The target was a lipocalin-like domain-containing protein from Flavobacterium.

Target sequence: MKTIKSIFTLLAFTTLLSCSKDDNDSRQPTVAELLTSGRWYFESMTTVTLDNCGKNTSIQFYENGNIYTETYSLNGASECVLSQVNSGTYELLSDTQLSTTNGSETNSSLVIVQISETQLIIRDESGSTHNTITFDKTQG

Starting minibinder: MIKKDKVDKKRFRSLLKKMFKGDGLEYLKTMSAKEFFKIMRTGEYKKDNSASSFSYNAKKKRGYVMVDNELYFVKRDGDDINIYLVRE

Here is the predicted structure of the unmutated complex.
Amino acid sequence: MKTIKSIFTLLAFTTLLSCSKDDNDSRQPTVAELLTSGRWYFESMTTVTLDNCGKNTSIQFYENGNIYTETYSLNGASECVLSQVNSGTYELLSDTQLSTTNGSETNSSLVIVQISETQLIIRDESGSTHNTITFDKTQG
Amino acid sequence: MIKKDKVDKKRFRSLLKKMFKGDGLEYLKTMSAKEFFKIMRTGEYKKDNSASSFSYNAKKKRGYVMVDNELYFVKRDGDDINIYLVRE
């Protein structure tokens, strides 16, 4: 099983802007508002099977462009513990395109496939195998 | 429009190598771990137009912050975080 750390390294190594002003429907949240609406917990991925420990892993987007991740993994005693914390920068390039930067590494090949109040689906297209990651608002 | 921060990859790789060898560490300050992680979580330490990142190994209780073209080593000691500048 591929470790959660490797997948978060791709997201965290990686980070701008968007303001949606074209919505004529009153009171619908923008993609930016939905993205920053709270903490997103891992639910599933297409490239690896997540165990229950890995589903504690989370990502949070802040209005100031900060992206913050907490990675959980099993330790040597099979206890589920926080193993890694990362912070970097993100940018909404459009309503469907997301860029993340962490230090020297930028990933501009992230596609927002779906976003709502309760679900976020991102497809990472940076590699030859596209990894689709589903997040929800519920830990575990 | 917000531009992406740019990073001198060779310089920061060199600083990271020094950090991992324990070379060039200059103690700067100690702060509570609770306050430190609040700052890292919200990104309050960041400045516009400069590369920034935070990476922390929770099992080893140490990590680094890159901000304002500097690299800082951080090490947890109980409820405190000790912060060092990595000098060239």

All structures and binding effects below were computed by a prediction model, not measured.

The first candidate carried F54V, S55Q and K59N. In the binder's second strand, F54 lay against target V85 and S87 and S55 hydrogen-bonded to target Q84 and N86, while loop residue K59 touched target S83. It ranked lower, so the starting design remained the template. V54 kept the backbone bond to target S87 but lost V85, Q55 bonded to target N86 and N102, and N59 only grazed the surface. The shorter side chains at 54 and 59 may have covered too little of the target.

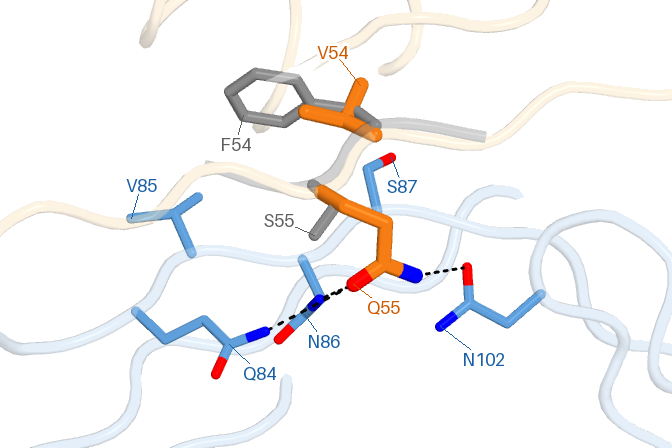
F54V and S55Q near target Q84 to S87 and N102, with old side chains gray, new ones orange and target residues blue. Only one of the repeated predictions is pictured each time, with dashes for its possible hydrogen bonds; a bond that most other predictions lack is treated as absent in the text.

Next, F54V came with Y56W and K59L. Binder Y56, like F54, rested on target V85, and it also paired backbones with that residue. Predicted binding was far weaker, and the model could not place the binder reliably. A bulky tryptophan may have disturbed the strand pairing, though it was not tested alone.

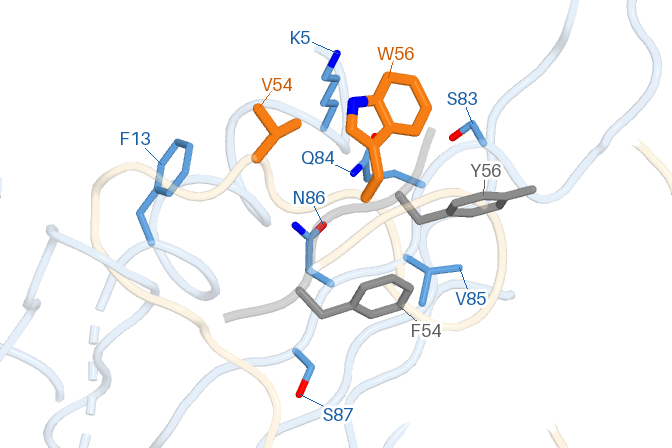
F54V and Y56W laid onto the earlier pose, near target S83 to S87.

K9M, R41I, K46R and Y56L followed. Besides Y56, these changed K9, which touched target S104; R41, which lay on target Y62 and Y68 near R39; and K46, which hydrogen-bonded to target N66, G88 and T89. The calculation strongly disfavored the set and gave no dependable complex from which to assign blame.

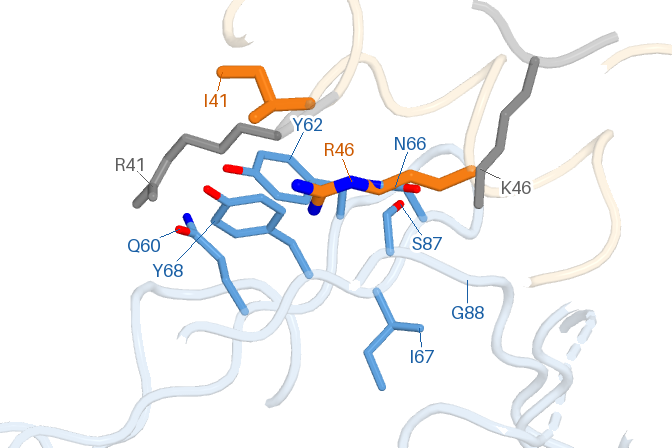
K46R and R41I laid onto the earlier pose, near target Y62, N66, Y68 and G88.

Another candidate combined R13K, K46R, S52A and S55N. R13 had brushed target E105, and S52 target G88, T89 and G103, while K46 and S55 supplied hydrogen bonds. It ranked higher, and all four mutations entered the template. N55 bonded to target N86 and N102, and R46 bonded to target N66 and leaned on T89; K13 and A52 made little or no contact. Binder M40 gained a backbone bond to target S87, while Y56 lost one to target Q84. Asparagine's amide, both donor and acceptor, plausibly suited the two target asparagines, but the credit belonged to the set.

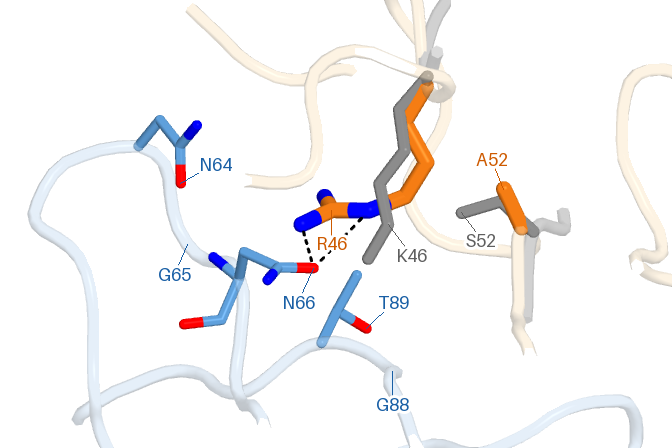
K46R and S52A near target N66, G88 and T89, with the old binder laid onto the new pose.

F54S, V65M and D68L changed the ring covering target V85 and S87, plus two residues without steady target contacts. Together they were predicted to diminish binding. S54 retained only the backbone bond to target S87, and M65 and L68 stayed off the interface. Either a small polar residue over valine or an effect on the binder's fold could have been responsible.

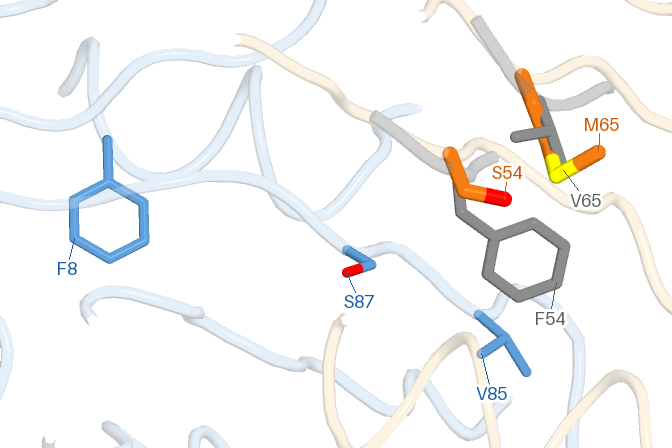
F54S and V65M with target F8, V85 and S87.

Then came K9N, G43T, Y45L and L85Y. Binder Y45 hydrogen-bonded to and rested against target S87, K9 met target S104, G43 skimmed target N66, and binder L85 had no lasting partner. This candidate ranked much lower, with no trustworthy binding mode. Leucine's lack of a hydroxyl and the loss of a flexible loop glycine were both possible causes.

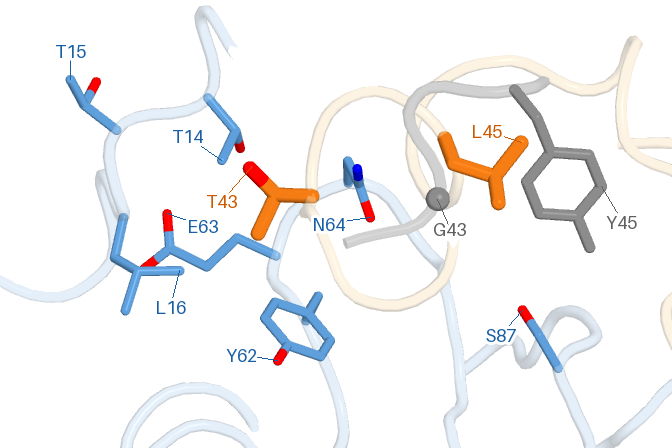
Y45L and G43T laid onto the earlier pose, near target Y62, N64 and S87.

In M40I, F54Y, Y72E and L85Y, the first two positions made backbone bonds to target S87, and the others lay outside the interface. The candidate was predicted to bind far more weakly. I40 now engaged target N66 and Y68, Y54 kept its strand pairing and its contact with target V85, and K9 left target S104. These modest shifts did not explain so large a drop.

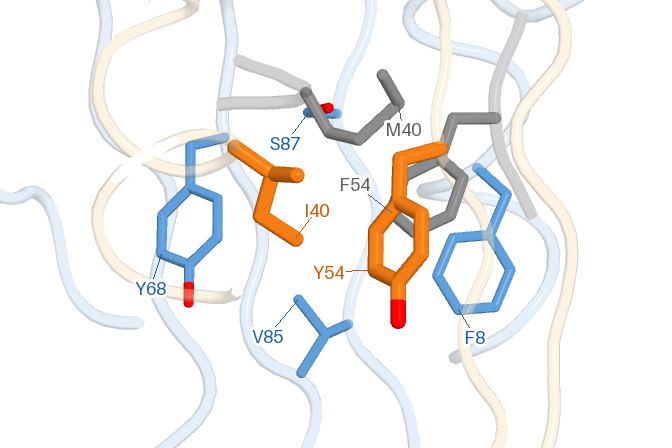
F54Y and M40I with target Y68, V85 and S87.

L28Q, F37Y, E44A and V65A involved just one faint contact, between binder F37 and target V85. They were heavily disfavored, although Y37 settled more fully against that valine. The contacts offered no explanation; replacing the hydrophobic L28 and V65 may have weakened the binder's own packing.

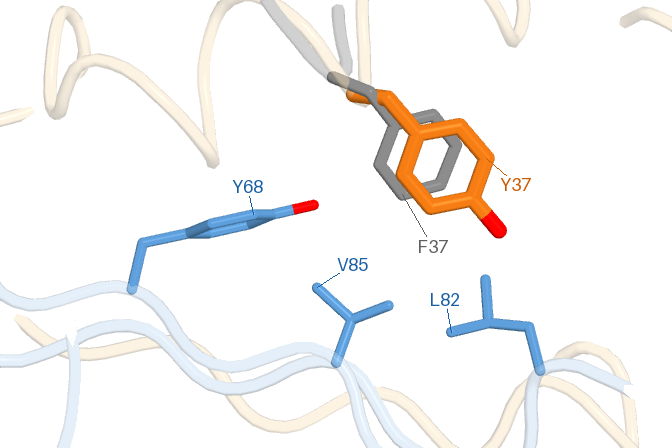
F37Y with target Y68, L82 and V85.

The next set was K9F, R46Y, Y56F and N57S. On the target, K9 had touched S104, R46 held N66 and T89, Y56 paired with V85, and N57 grazed S83 and Q84. Predicted binding fell sharply, and the binder's placement became uncertain. An aromatic ring at 46 may have fitted that polar patch poorly, but the other mutations clouded the picture.

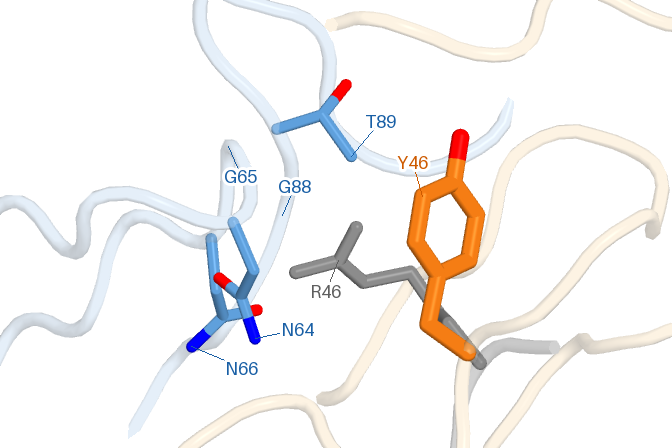
R46Y laid onto the earlier pose, near target N64, N66 and T89.

L28I, M31Q, T42V and F54Y altered two noncontacting residues, the T42 whose backbone bonded to target N64, and the ring over target V85. The result ranked far below the template and yielded no reliable complex. Both candidates containing F54Y had thus fared badly, which cast suspicion on the added hydroxyl without isolating it.

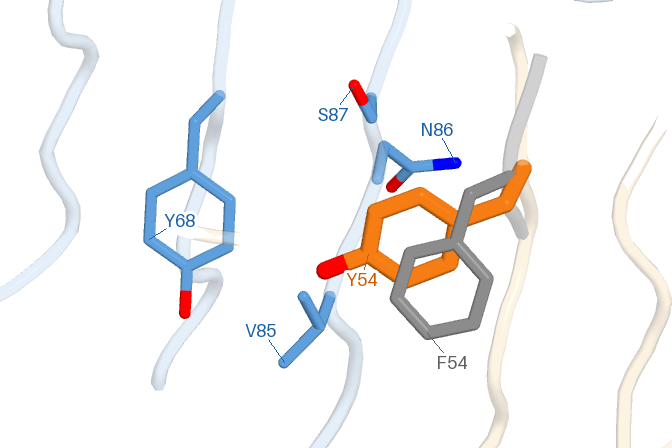
F54Y with target Y68 and V85 to S87.

Among F36H, F54L and L85E, only F54 had steadily touched the target, at V85 and S87. The ranking was essentially unchanged, and the template was kept. L54 preserved backbone bonding to target S87 without the ring's packing. Elsewhere, binder F12 reached target G103 and S104, M40 bonded to target N66, and Y45 lost its bond to target S87. The ring therefore seemed dispensable, at least with a sizeable hydrophobic replacement and these other contacts.

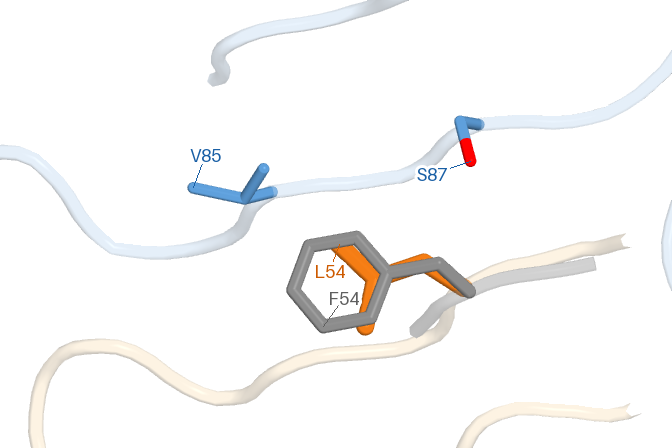
F54L with target V85 and S87.

K29M, R46K, A52S and S53T restored two starting residues near target T89, and changed the noncontacting K29 and the S53 that bonded to target N102 and G103. This was predicted to diminish binding greatly. K46 bonded to target N66 and G88, and T53 to target S87 and N102, but M40 and Y45 lost their bonds to target S87, as did N55 to target N102. Threonine's extra methyl may have disturbed this polar network.

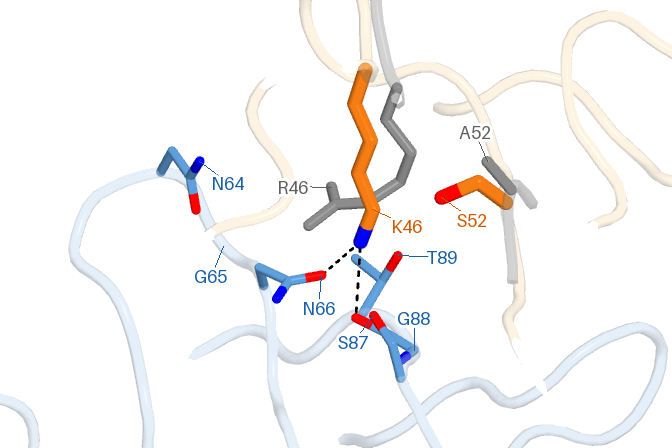
R46K and A52S with target N66 and S87 to T89.

K29M appeared again with R41Y, Y45L and A52T. R41 had lain on target Y62 and Y68, Y45 had bonded to target S87, and A52 had skirted target G88 and T89. The calculation strongly disfavored this candidate and settled on no credible arrangement. Y45L had now accompanied two large losses, hinting that the tyrosine mattered.

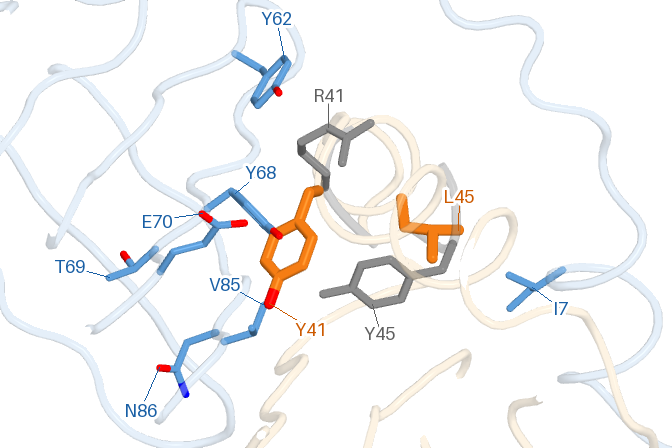
R41Y and Y45L laid onto the earlier pose, near target Y62, Y68 and V85.

F12Y, F36L, E44A and F54Q replaced a light contact with target S104, two residues off the interface, and the ring on target V85 and S87. The candidate ranked much lower. The binder docked differently, with Y12 against target F42, V48, L50 and G54, and Q54 disengaged. As with serine, a polar residue at binder position 54 may have suited the original site poorly.

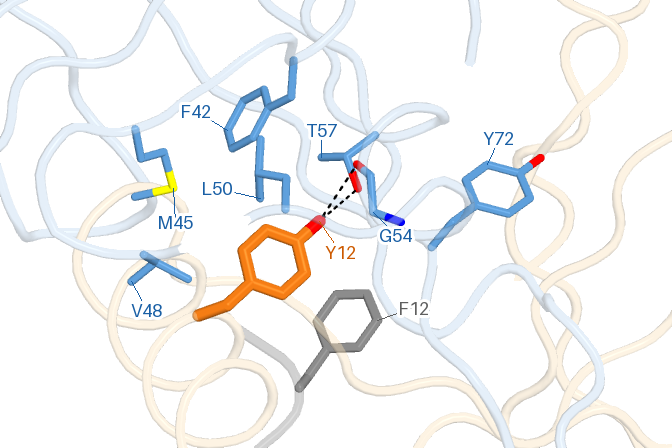
F12Y near target F42, V48, L50 and G54, with the old binder laid onto the new pose.

T42Q, S53I and L85I changed the residues bonding to target N64 and to target N102 and G103, plus the noncontacting L85. Binding was predicted to be much weaker, and no convincing complex emerged. Isoleucine, bulkier than serine and lacking its hydroxyl, was plausibly a poor partner for target N102.

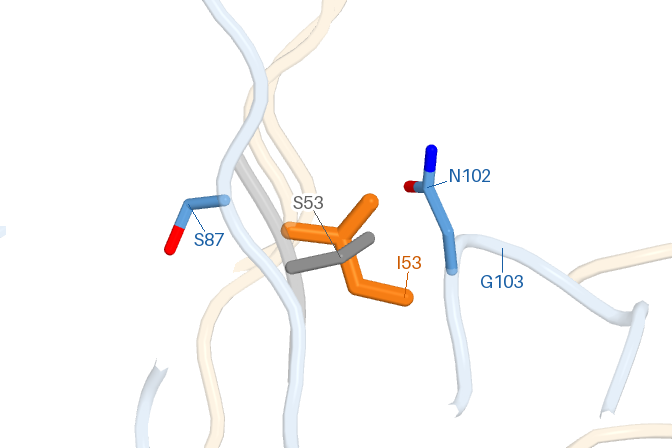
S53I with target S87, N102 and G103.

F12Y, R41E and K59Q came next. F12 had brushed target S104, R41 had held a positive charge close to target R39, and K59 had contacted target S73, L74, N75 and S83. The mutations were predicted to boost binding and were carried forward. E41 formed a salt bridge with target R39 and a hydrogen bond to Y62 while still lying on both target tyrosines. Y12 had no steady contact, Q59 made only glancing ones, and binder M66 left target G103. Turning repulsion into attraction was the likeliest explanation, although R41E was never tested alone.

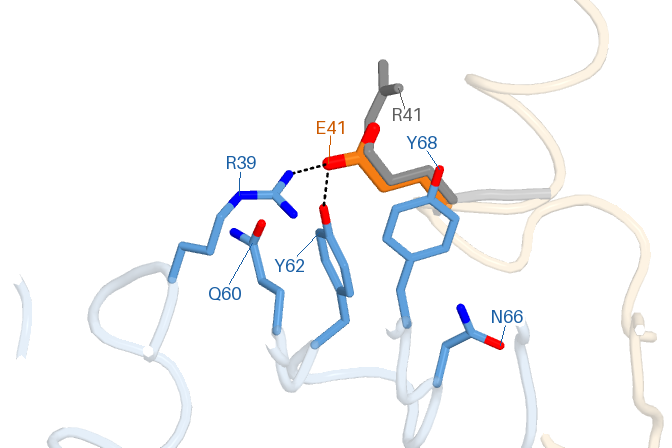
R41E with target R39, Y62, N66 and Y68.

That candidate was the best overall. Carrying F12Y, R13K, R41E, K46R, S52A, S55N and K59Q, it ranked far above the start and had a confidently predicted interface.

Final design: MIKKDKVDKKRYKSLLKKMFKGDGLEYLKTMSAKEFFKIMETGEYRKDNSAASFNYNAQKKRGYVMVDNELYFVKRDGDDINIYLVRE

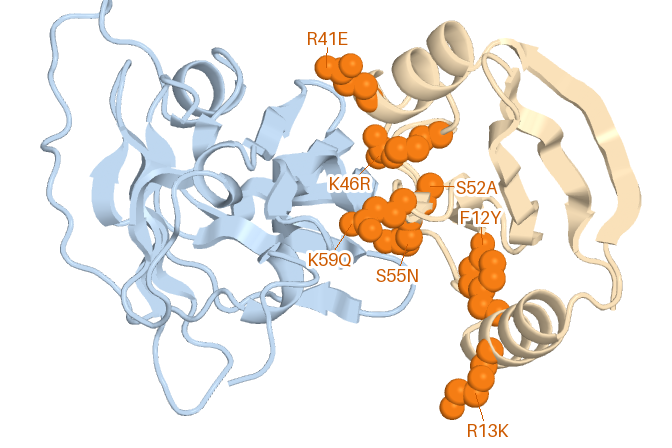
The final complex, with the target pale blue, the binder pale orange and side chains that differ from the start as orange spheres.

Overall, the predictions favored a binder whose backbone at 54, 56 and 58 paired with target S87, V85 and S83, with hydrophobic cover for V85 from F37, F54 and Y56. Leucine was tolerated at 54 in one combination. Beside that strand they favored compact polar residues, S53 and N55, facing target N86, N102 and G103. They also favored an acidic residue at 41 opposite target R39 and Y62, tyrosine at 45 near target S87, and a long basic residue at 46 beside target T89.

Because mutations always came in groups, the things to avoid were less certain: a positive charge at 41, small or polar residues or tyrosine at 54, branched residues at 53, replacements for Y45 or Y56, and changes to hydrophobic binder residues off the interface, such as L28 and V65.